# How a helical minibinder sits on a DUF3019 domain from *Bowmanella yangjiangensis*

## The starting design

The target is a DUF3019 domain-containing protein from *Bowmanella yangjiangensis*, and the binder is a 63-residue minibinder. Every structure and outcome described here was computed rather than measured, so experiments might disagree.

Target sequence: MQVSPDTCVAINKGRTCYTHVSVVWQLPYQGDYCLFLEGSTDPLACWQNRRQGEWQFEFSSSTSTTLLLKQGNDTLLRREIQVNWVYESQRRKRNWRLF

Starting binder sequence: GPPPPPPPLSPAALAELEERLRKFFFKFNKEYQQYKGQDEEELQRVIDRYAERYEAIMEEYAN

Predicted starting complex, target first:
């Protein structure tokens, strides 16, 4: 499963980060599959009688989150979207660096 | 005497701030990903510019 981008950058640690994410997945057999963010009961997208798919969505989170491609209750593919930040704590805006 | 301080953010003002931050971060992340690993000097300029804009947005809504 390809996820682009697989990172989302916030300005400060703990703030919600927003990015557009594109997902491309492939499996060897046709089946019914749904894409989830870990911890959500509602799928982002589902496919019937497919062995590949793609989906674009708005990702928003304050913490790193895993995408899951499931068939029923079985997780078949997974990929993490990392949430990173420029500042760990309050810093003067003119003197910071991304690590 | 001086006018009273503004009240805490209303639900409408909070929703406005959230929409501004959502649009802000979509643009920031698009430019960030464009330069990450390609042009680190330009990436630093992107970071500096967006961090300045972020502080300005948050100051508009600070009490």
């Amino acid at each position: 499963m390809q996820v682009s981008p697989d990172t989302c950058v916030a300005i400060n640690k703990g703030r919600t980060c927003y990015t557009h994410v594109s997902v491309v997945w492939q499996l060897p057999y046709q089946g019914d599959y749904c894409l989830f963010l870990e911890g959500s009961t509602d799928p982002l997208a589902c496919w019937q009688n497919r062995r590949q798919g793609e989906w674009q969505f708005e990702f928003s989170s304050s913490t790193s989150t895993t995408l899951l491609l499931k068939q029923g209750n079985d997780t078949l593919l997974r990929r993490e979207i990392q949430v990173n930040w420029v500042y760990e704590s309050q810093r003067r805006k003119r003197n910071w660096r991304l690590f | 005497g001086p006018p009273p301080p503004p009240p805490p953010l209303s639900p409408a003002a909070l929703a406005e701030l959230e929409e501004r931050l959502r649009k802000f971060f979509f643009k920031f992340n698009k430019e960030y990903q464009q330069y990450k690993g390609q042009d680190e000097e330009e990436l630093q300029r992107v970071i500096d510019r967006y961090a300045e804009r972020y502080e300005a947005i948050m100051e508009e809504y600070a009490n």

The starting binder had a proline-rich N-terminal tail followed by two helices. Helix 1 did most of the work. Its F25, F26 and F28 covered a largely greasy strip of the target running from V9 through A10 and I11 to Y18, with F26 reaching on to T19, H20 and E58. Polar residues worked among them: binder R22 formed a salt bridge with target E58, the N29 side chain hydrogen-bonded to the backbone of target V9 and Y18, and Q33 hydrogen-bonded to target T7. Helix 2 added less, with I47 against V86, A51 against Y87, and Y54 touching I11 and hydrogen-bonding to R15.

## Helix 1 beside the Y18 strand

Trial 1 combined the substitutions R22L, F25L and Q33D in helix 1. The result was predicted to bind about as well as the starting design, which stayed the running best. L22 still touched target Y18 but lost the salt bridge with E58. L25 also kept Y18 while giving up A10 and I11, and D33 kept only target P5, without the hydrogen bonds to T7. The binder shifted in its modelled pose, and N29 picked up contacts with V9 and Y18. The losses alone would suggest weaker binding, so the contacts do not explain the even result.

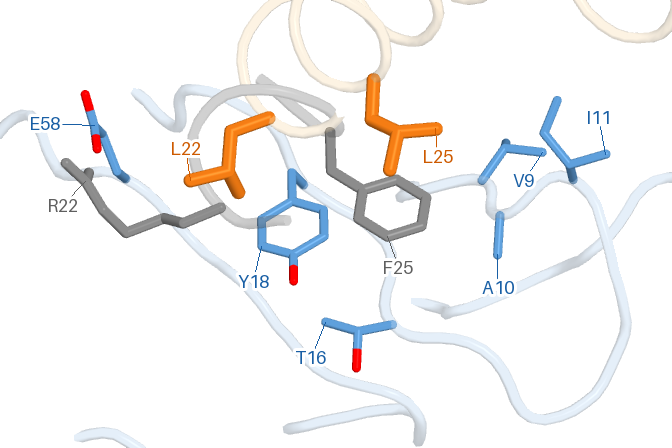
Close-up of R22L and F25L in trial 1, with the old side chains gray, the new ones orange and target residues V9, A10, I11, T16, Y18 and E58 blue. In every panel, a dashed line is a polar contact in that particular model; the text follows the consensus of the predictions, so the two can differ.

Trial 2 made F25K and Q33H in helix 1 and E55D in helix 2. This was a better predicted binder than the starting design, and all three substitutions were carried forward. K25 stayed against target Y18, and its side chain gained a hydrogen bond to the backbone of T16. H33 kept target P5 and the bond to the T7 backbone. D55 formed a salt bridge with R91, where E55 had only grazed K93. The pose moved again, bringing binder L14 and L17 against F99. The added polar and charged contacts may have helped, but nothing here separates the three changes.

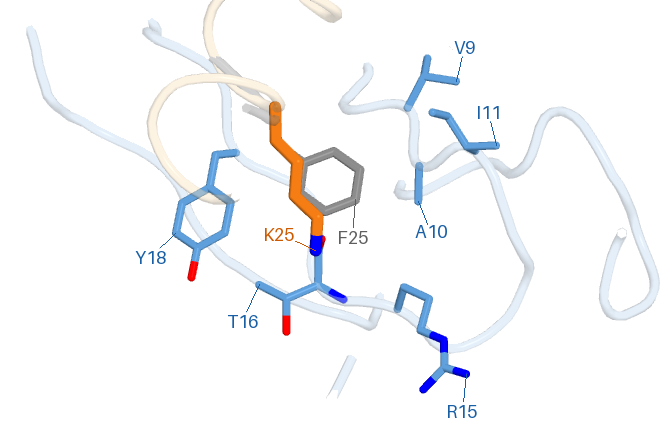
Close-up of F25K in trial 2, with target residues V9, A10, I11, R15, T16 and Y18.

## The V9 and I11 surface

Trial 3 paired F24A with F28Y, both in helix 1. Together they were predicted to weaken binding severely, and the running best was kept. F24 had rested on target I11; A24 had no lasting contact with the target. Y28 still touched I11 but exchanged V9 for A10. The pose shifted, and L14 and L17 came away from F99. Lost hydrophobic bulk at position 24 is a likely contributor, though F28Y came with it.

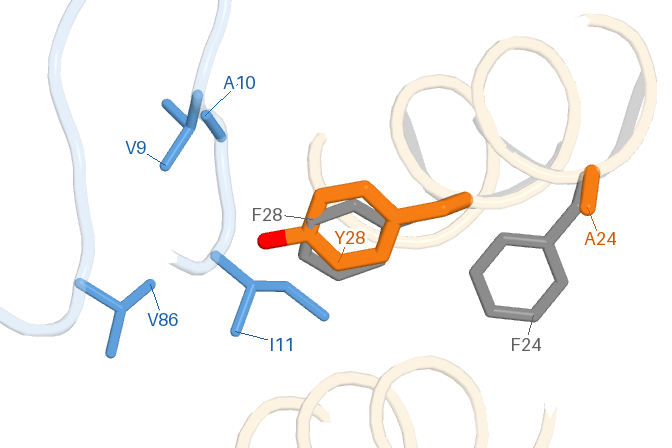
Close-up of F24A and F28Y in trial 3, with target residues V9, A10, I11 and V86.

Trial 4 joined P8G in the tail, F26L in helix 1 and Y54M in helix 2. The trio was predicted to strengthen binding, and it became part of the running best. Position 8 was clear of the target before and after. L26 held on to all four of the residues F26 had covered: Y18, T19, H20 and E58. M54 stayed on I11 but lost the hydrogen bond that Y54 had made to the backbone of F99. R22 gained contact with E58, while F24 lost I11 and A62 lost W96. These contacts do not account for the predicted gain; they show only that leucine could cover the same patch as phenylalanine.

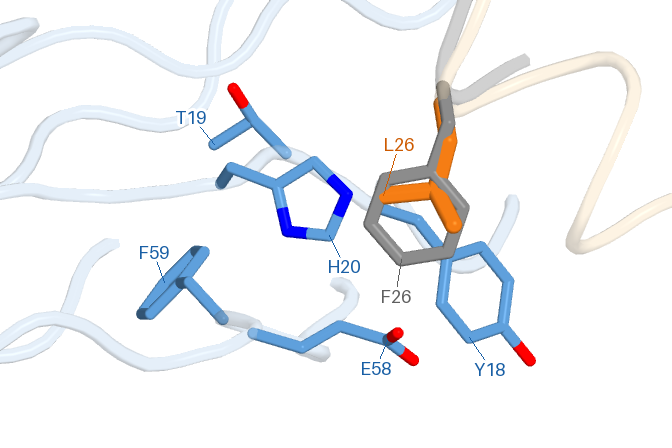
Close-up of F26L in trial 4, with target residues Y18, T19, H20, E58 and F59.

Trial 5 tested F28A and N29L, neighbours in helix 1. Predicted binding fell far below that of the running best, which was left unchanged. F28 had lain against V9 and I11, while the N29 side chain had hydrogen-bonded to the backbone of V9 and Y18 and touched T19. The model could not place the variant reliably, so its new contacts cannot be read. Alanine is much smaller than phenylalanine, and leucine's side chain cannot hydrogen-bond; either loss, or both, could lie behind the drop.

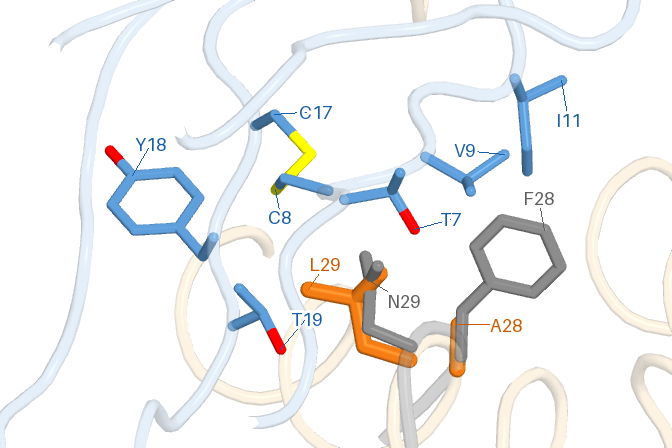
Close-up of F28A and N29L in trial 5, with the variant laid onto the earlier design's pose and target residues T7, C8, V9, I11, C17, Y18 and T19.

Trial 6 returned to position 28 with F28Y, alongside Q38R in the loop between the helices and E42K in helix 2. It gave a poorer predicted binder, and the running best stood. Y28 touched V9 and I11 just as F28 had, and positions 38 and 42 were away from the target throughout. F24 regained I11, and A51 gained Y87. The contact pattern therefore does not explain the decline. Tyrosine's extra polarity beside two greasy residues is one possible cause, but the two charge changes elsewhere cannot be ruled out.

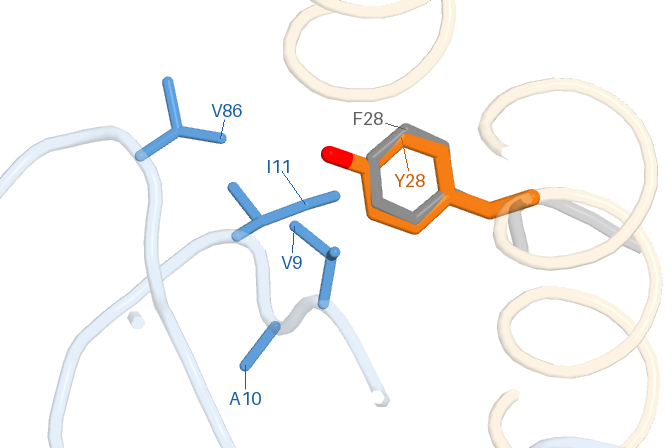
Close-up of F28Y in trial 6, with target residues V9, A10, I11 and V86.

## The outer side of helix 2

Trial 7 put D48I and D55Y into helix 2. Predicted binding was essentially level with the running best, and neither substitution was kept. Position 48 only brushed target Y87, whichever residue it held. D55 had been in a salt bridge with R91; Y55 instead hydrogen-bonded to N12 and lay against Y87 and K93. The tyrosine's new contacts may have made up for the lost charge pair.

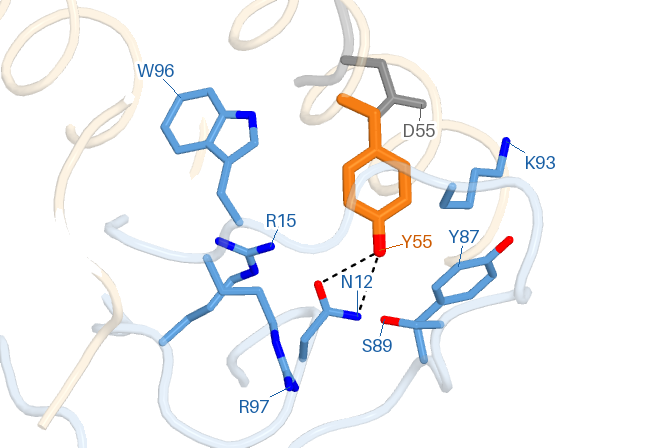
Close-up of D55Y in trial 7, with target residues N12, R15, Y87, S89, K93, W96 and R97.

Trial 8 combined A13Q in helix 1 with E59A in helix 2. This too was predicted to make no real difference, so the running best remained as it was. Position 13 had no target contact with either residue. E59 had only skimmed W96, and A59 did not reach the target. With so little contact at stake, a flat result is unsurprising.

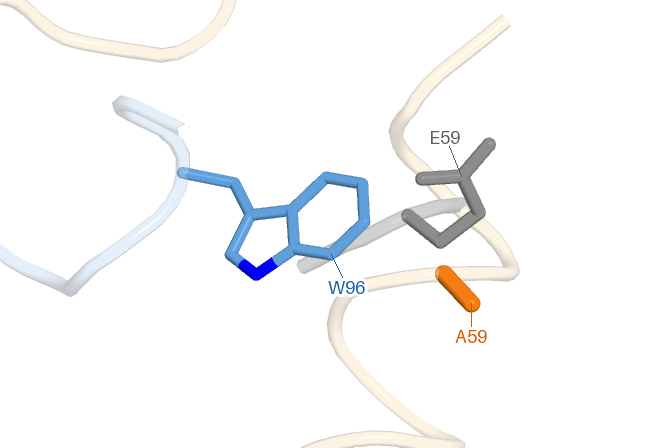
Close-up of E59A in trial 8, with target residue W96.

## The proline-rich tail and the R97 loop

Trial 9 changed binder P5 in the tail and K36 in the loop between the helices, as P5D and K36A. The pair was predicted to strengthen binding, and both were carried forward. P5 had been free of the target, whereas D5 formed a salt bridge with target R97. Binder P3 now lay against R15, N95 and R97, although D55 lost its salt bridge with R91. Position 36 touched nothing in either version. The pairing of opposite charges at D5 and R97 is the likeliest source of the gain, though K36A was not tested apart from it.

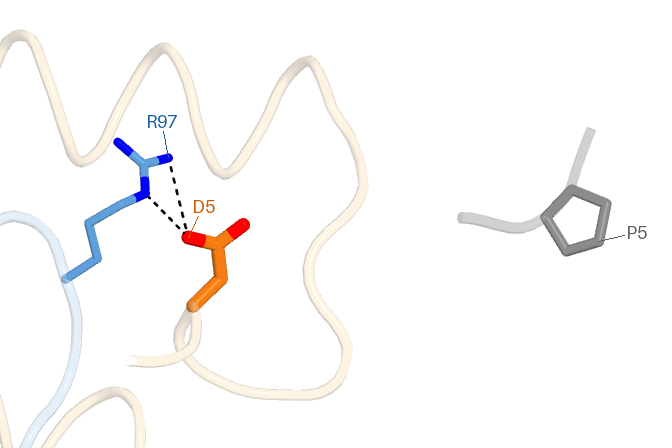
Close-up of P5D in trial 9, with the old binder laid onto the new pose and target residue R97.

Trial 10 brought K25E and H33Q in helix 1 together with M58I in helix 2. The combination was a much poorer predicted binder, and the running best did not change. The K25 side chain had hydrogen-bonded to the backbone of T16 and L98; E25 formed a salt bridge with R15 instead and kept Y18. Q33 reproduced the contacts of H33. I58 held R94 but lost W96 and F99, and L14 and L17 both left L98. Lost contact around W96, L98 and F99 probably outweighed the new salt bridge, but the share of each substitution is unknown.

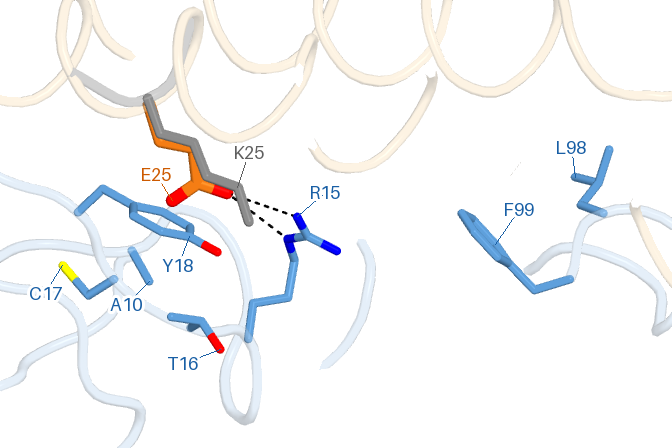
Close-up of K25E in trial 10, with target residues A10, R15, T16, C17, Y18, L98 and F99.

Trial 11 made L9P near the end of the tail and Y61L at the end of helix 2. Binding was predicted to weaken, and the running best held its place. Y61 had rested on W96, but L61 did not touch the target. Position 9 had no contact either way, yet P3 lost R15, N95 and R97. Losing an aromatic partner for W96 may have mattered, though L9P could have disturbed the tail.

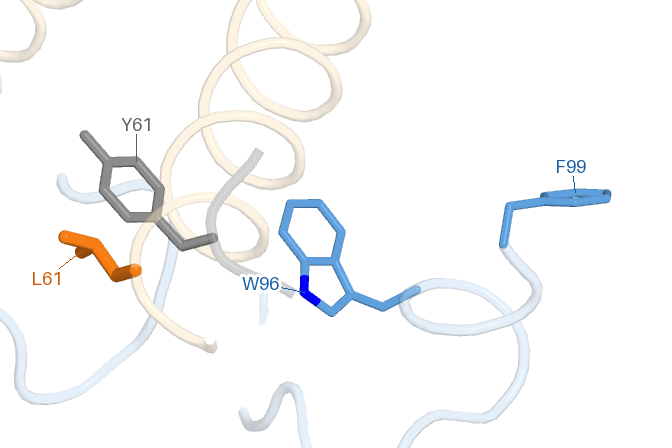
Close-up of Y61L in trial 11, with target residues W96 and F99.

Trial 12 introduced P7V in the tail, E18A in helix 1 and E59Q in helix 2. As a set they made a poorer predicted binder, and none was adopted. P7 had touched W96; V7 touched nothing. A18 met F99 in place of L98. E59 had by now formed a salt bridge with R94, which neutral Q59 could not maintain, and the backbone hydrogen bond between P4 and R97 also disappeared. The lost charge pair is a reasonable partial explanation, but the other two changes are tangled up with it.

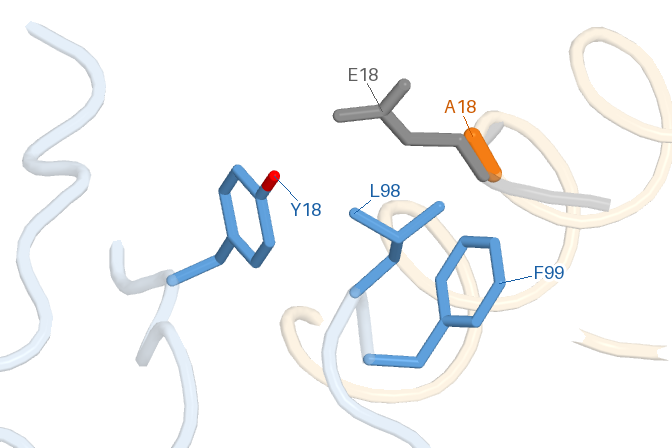
Close-up of E18A in trial 12, with target residues Y18, L98 and F99.

## Helix 1, the tail and the 94–99 loop together

Trial 13 placed valine at two helix 1 positions, K25V and F28V. Predicted binding dropped steeply, and the running best was retained. V25 touched C17 and Y18 but could not replace the lysine's hydrogen bonds to the backbone of T16 and L98. V28 only skimmed I11 and no longer met V9. Further off, M58 lost R94 and Y61 lost W96. Less polarity at 25 and less bulk at 28 both fit the result, which cannot be divided between them.

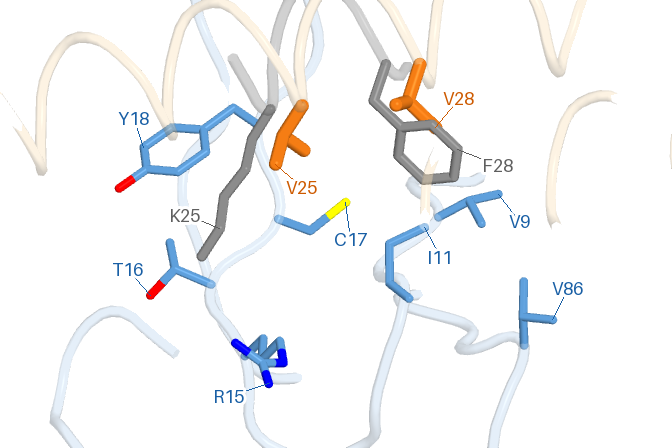
Close-up of K25V and F28V in trial 13, with target residues V9, I11, R15, T16, C17, Y18 and V86.

Trial 14 assembled P7I in the tail, H33F in helix 1 and A62S near the C-terminus. The outcome was a poorer predicted binder, and the running best carried on. I7 lost W96, and S62 lost R94. F33 gained T7 and V9 but gave up target P5 and the hydrogen bond to the T7 backbone. D5 also lost its salt bridge with R97. The missing polar and charged contacts may explain part of the decline, with no way to rank the three changes.

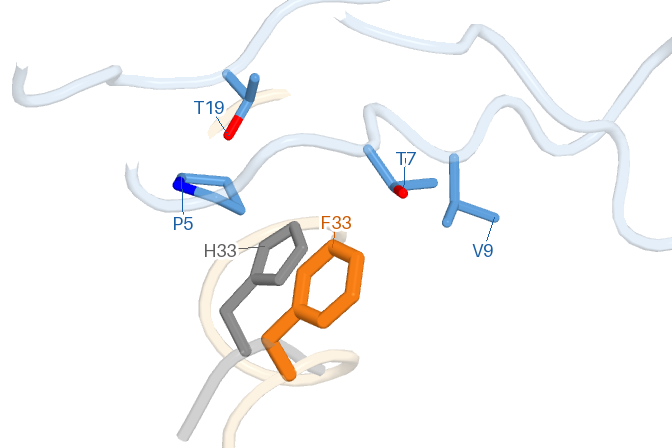
Close-up of H33F in trial 14, with target residues P5, T7, V9 and T19.

Trial 15 consisted of P4T in the tail with A51R and I57A in helix 2. It was predicted to bind about as well as the running best, which was not replaced. T4 kept the backbone hydrogen bonding to R97 and extended it to N95, and the G1 backbone also bonded to N95. R51 stayed on Y87, while A57 scarcely met F99, which I57 had covered. The added backbone bonds may have balanced the lost hydrophobic contact.

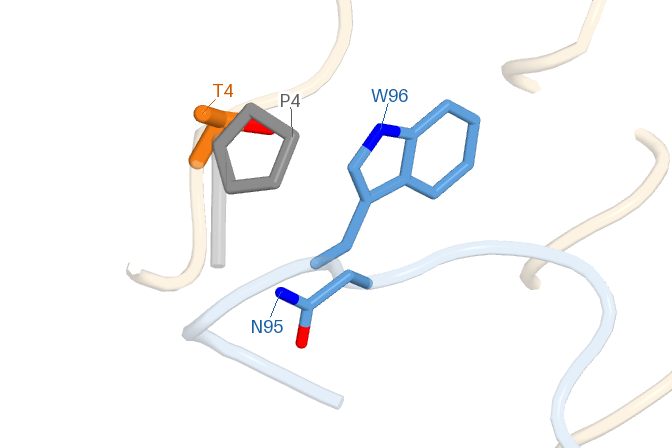
Close-up of P4T in trial 15, with target residues N95 and W96.

Trial 16 set L17Y and R22V into helix 1. These were predicted to weaken binding by a wide margin, and the running best was untouched. L17 had lain against L98 and F99; Y17 had no steady contact. V22 kept Y18 but lost E58, including the salt bridge. The pose shifted, and the tail rearranged around R15 and N12. Losing a hydrophobic anchor and a charge pair together fits the large drop.

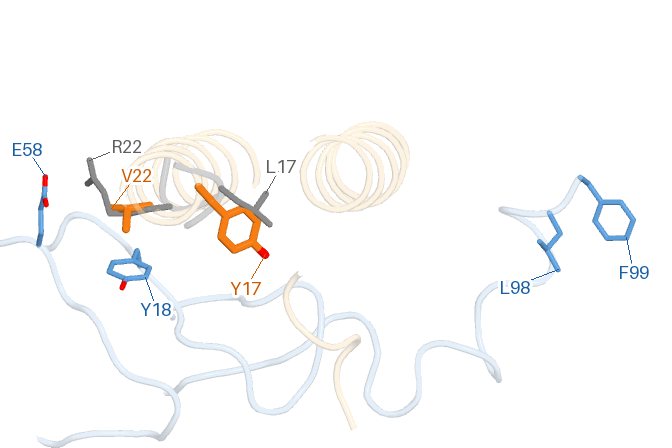
Close-up of L17Y and R22V in trial 16, with target residues Y18, E58, L98 and F99.

Trial 17 tried K25E in helix 1 with I57P and E59D in helix 2. The result was a far poorer predicted binder, and the running best stayed in place. E25 kept Y18 but made neither of the lysine's backbone hydrogen bonds. P57 lost F99. D59 held the salt bridge with R94 and added one with K93, so charge loss there is not the explanation. Proline commonly disrupts helices, which makes I57P a plausible culprit beside K25E.

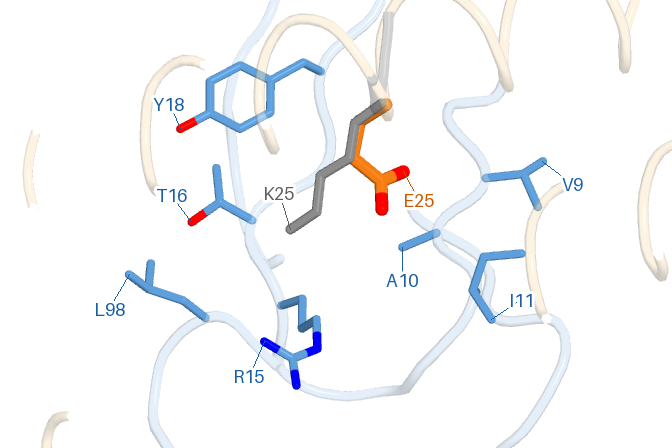
Close-up of K25E in trial 17, with target residues V9, A10, I11, R15, T16, Y18 and L98.

## The whole complex

The overall best was the design from trial 9, predicted to bind far more strongly than the starting design. It carried P5D, P8G, F25K, F26L, Q33H, K36A, Y54M and E55D.

Final binder sequence: GPPPDPPGLSPAALAELEERLRKFKLKFNKEYHQYAGQDEEELQRVIDRYAERMDAIMEEYAN

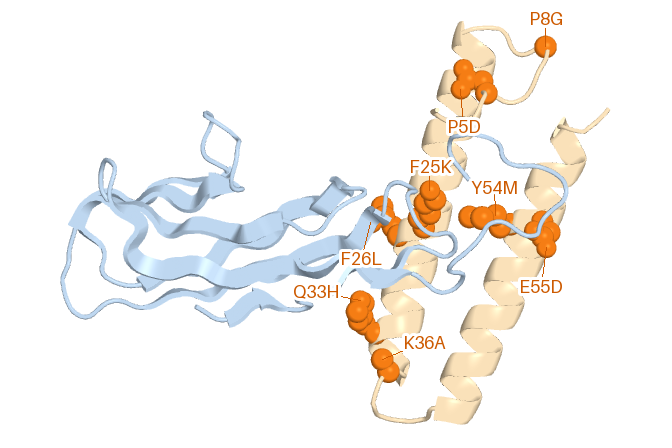
The whole final complex, with the target pale blue, the binder pale orange and the side chains that differ from the start shown as orange spheres.

## What this target asks of a binder

In helix 1, the predictions favor a large, greasy aromatic at position 28 against V9 and I11: tyrosine, alanine and valine all came with poorer results, though never alone. Position 26 can be leucine over Y18, T19, H20 and E58. Position 25 favors lysine, which reaches the backbone of T16 and L98 while lying on Y18; glutamate, tried twice, and valine both accompanied large predicted losses. N29 and H33 offer hydrogen bonds to the target's backbone, and swapping them for greasy side chains coincided with weaker predicted binding.

Around the 94–99 loop, the predictions favor hydrophobic contact with L98 and F99, notably from L17, and an aromatic at 61 beside W96. Proline at 7 also looks worth keeping, since valine and isoleucine both lost W96. Acidic residues suit the target's arginines, with D5 facing R97 and E59 facing R94. Position 22 is less settled: its arginine pairs with E58, yet leucine was tolerated in the starting design, while valine appeared in a much poorer variant.

The patterns to avoid are small or polar replacements on the greasy surfaces, loss of the lysine at 25, and proline within helix 2. Most of these lessons come from combined substitutions, so testing them one at a time would be the most useful next step.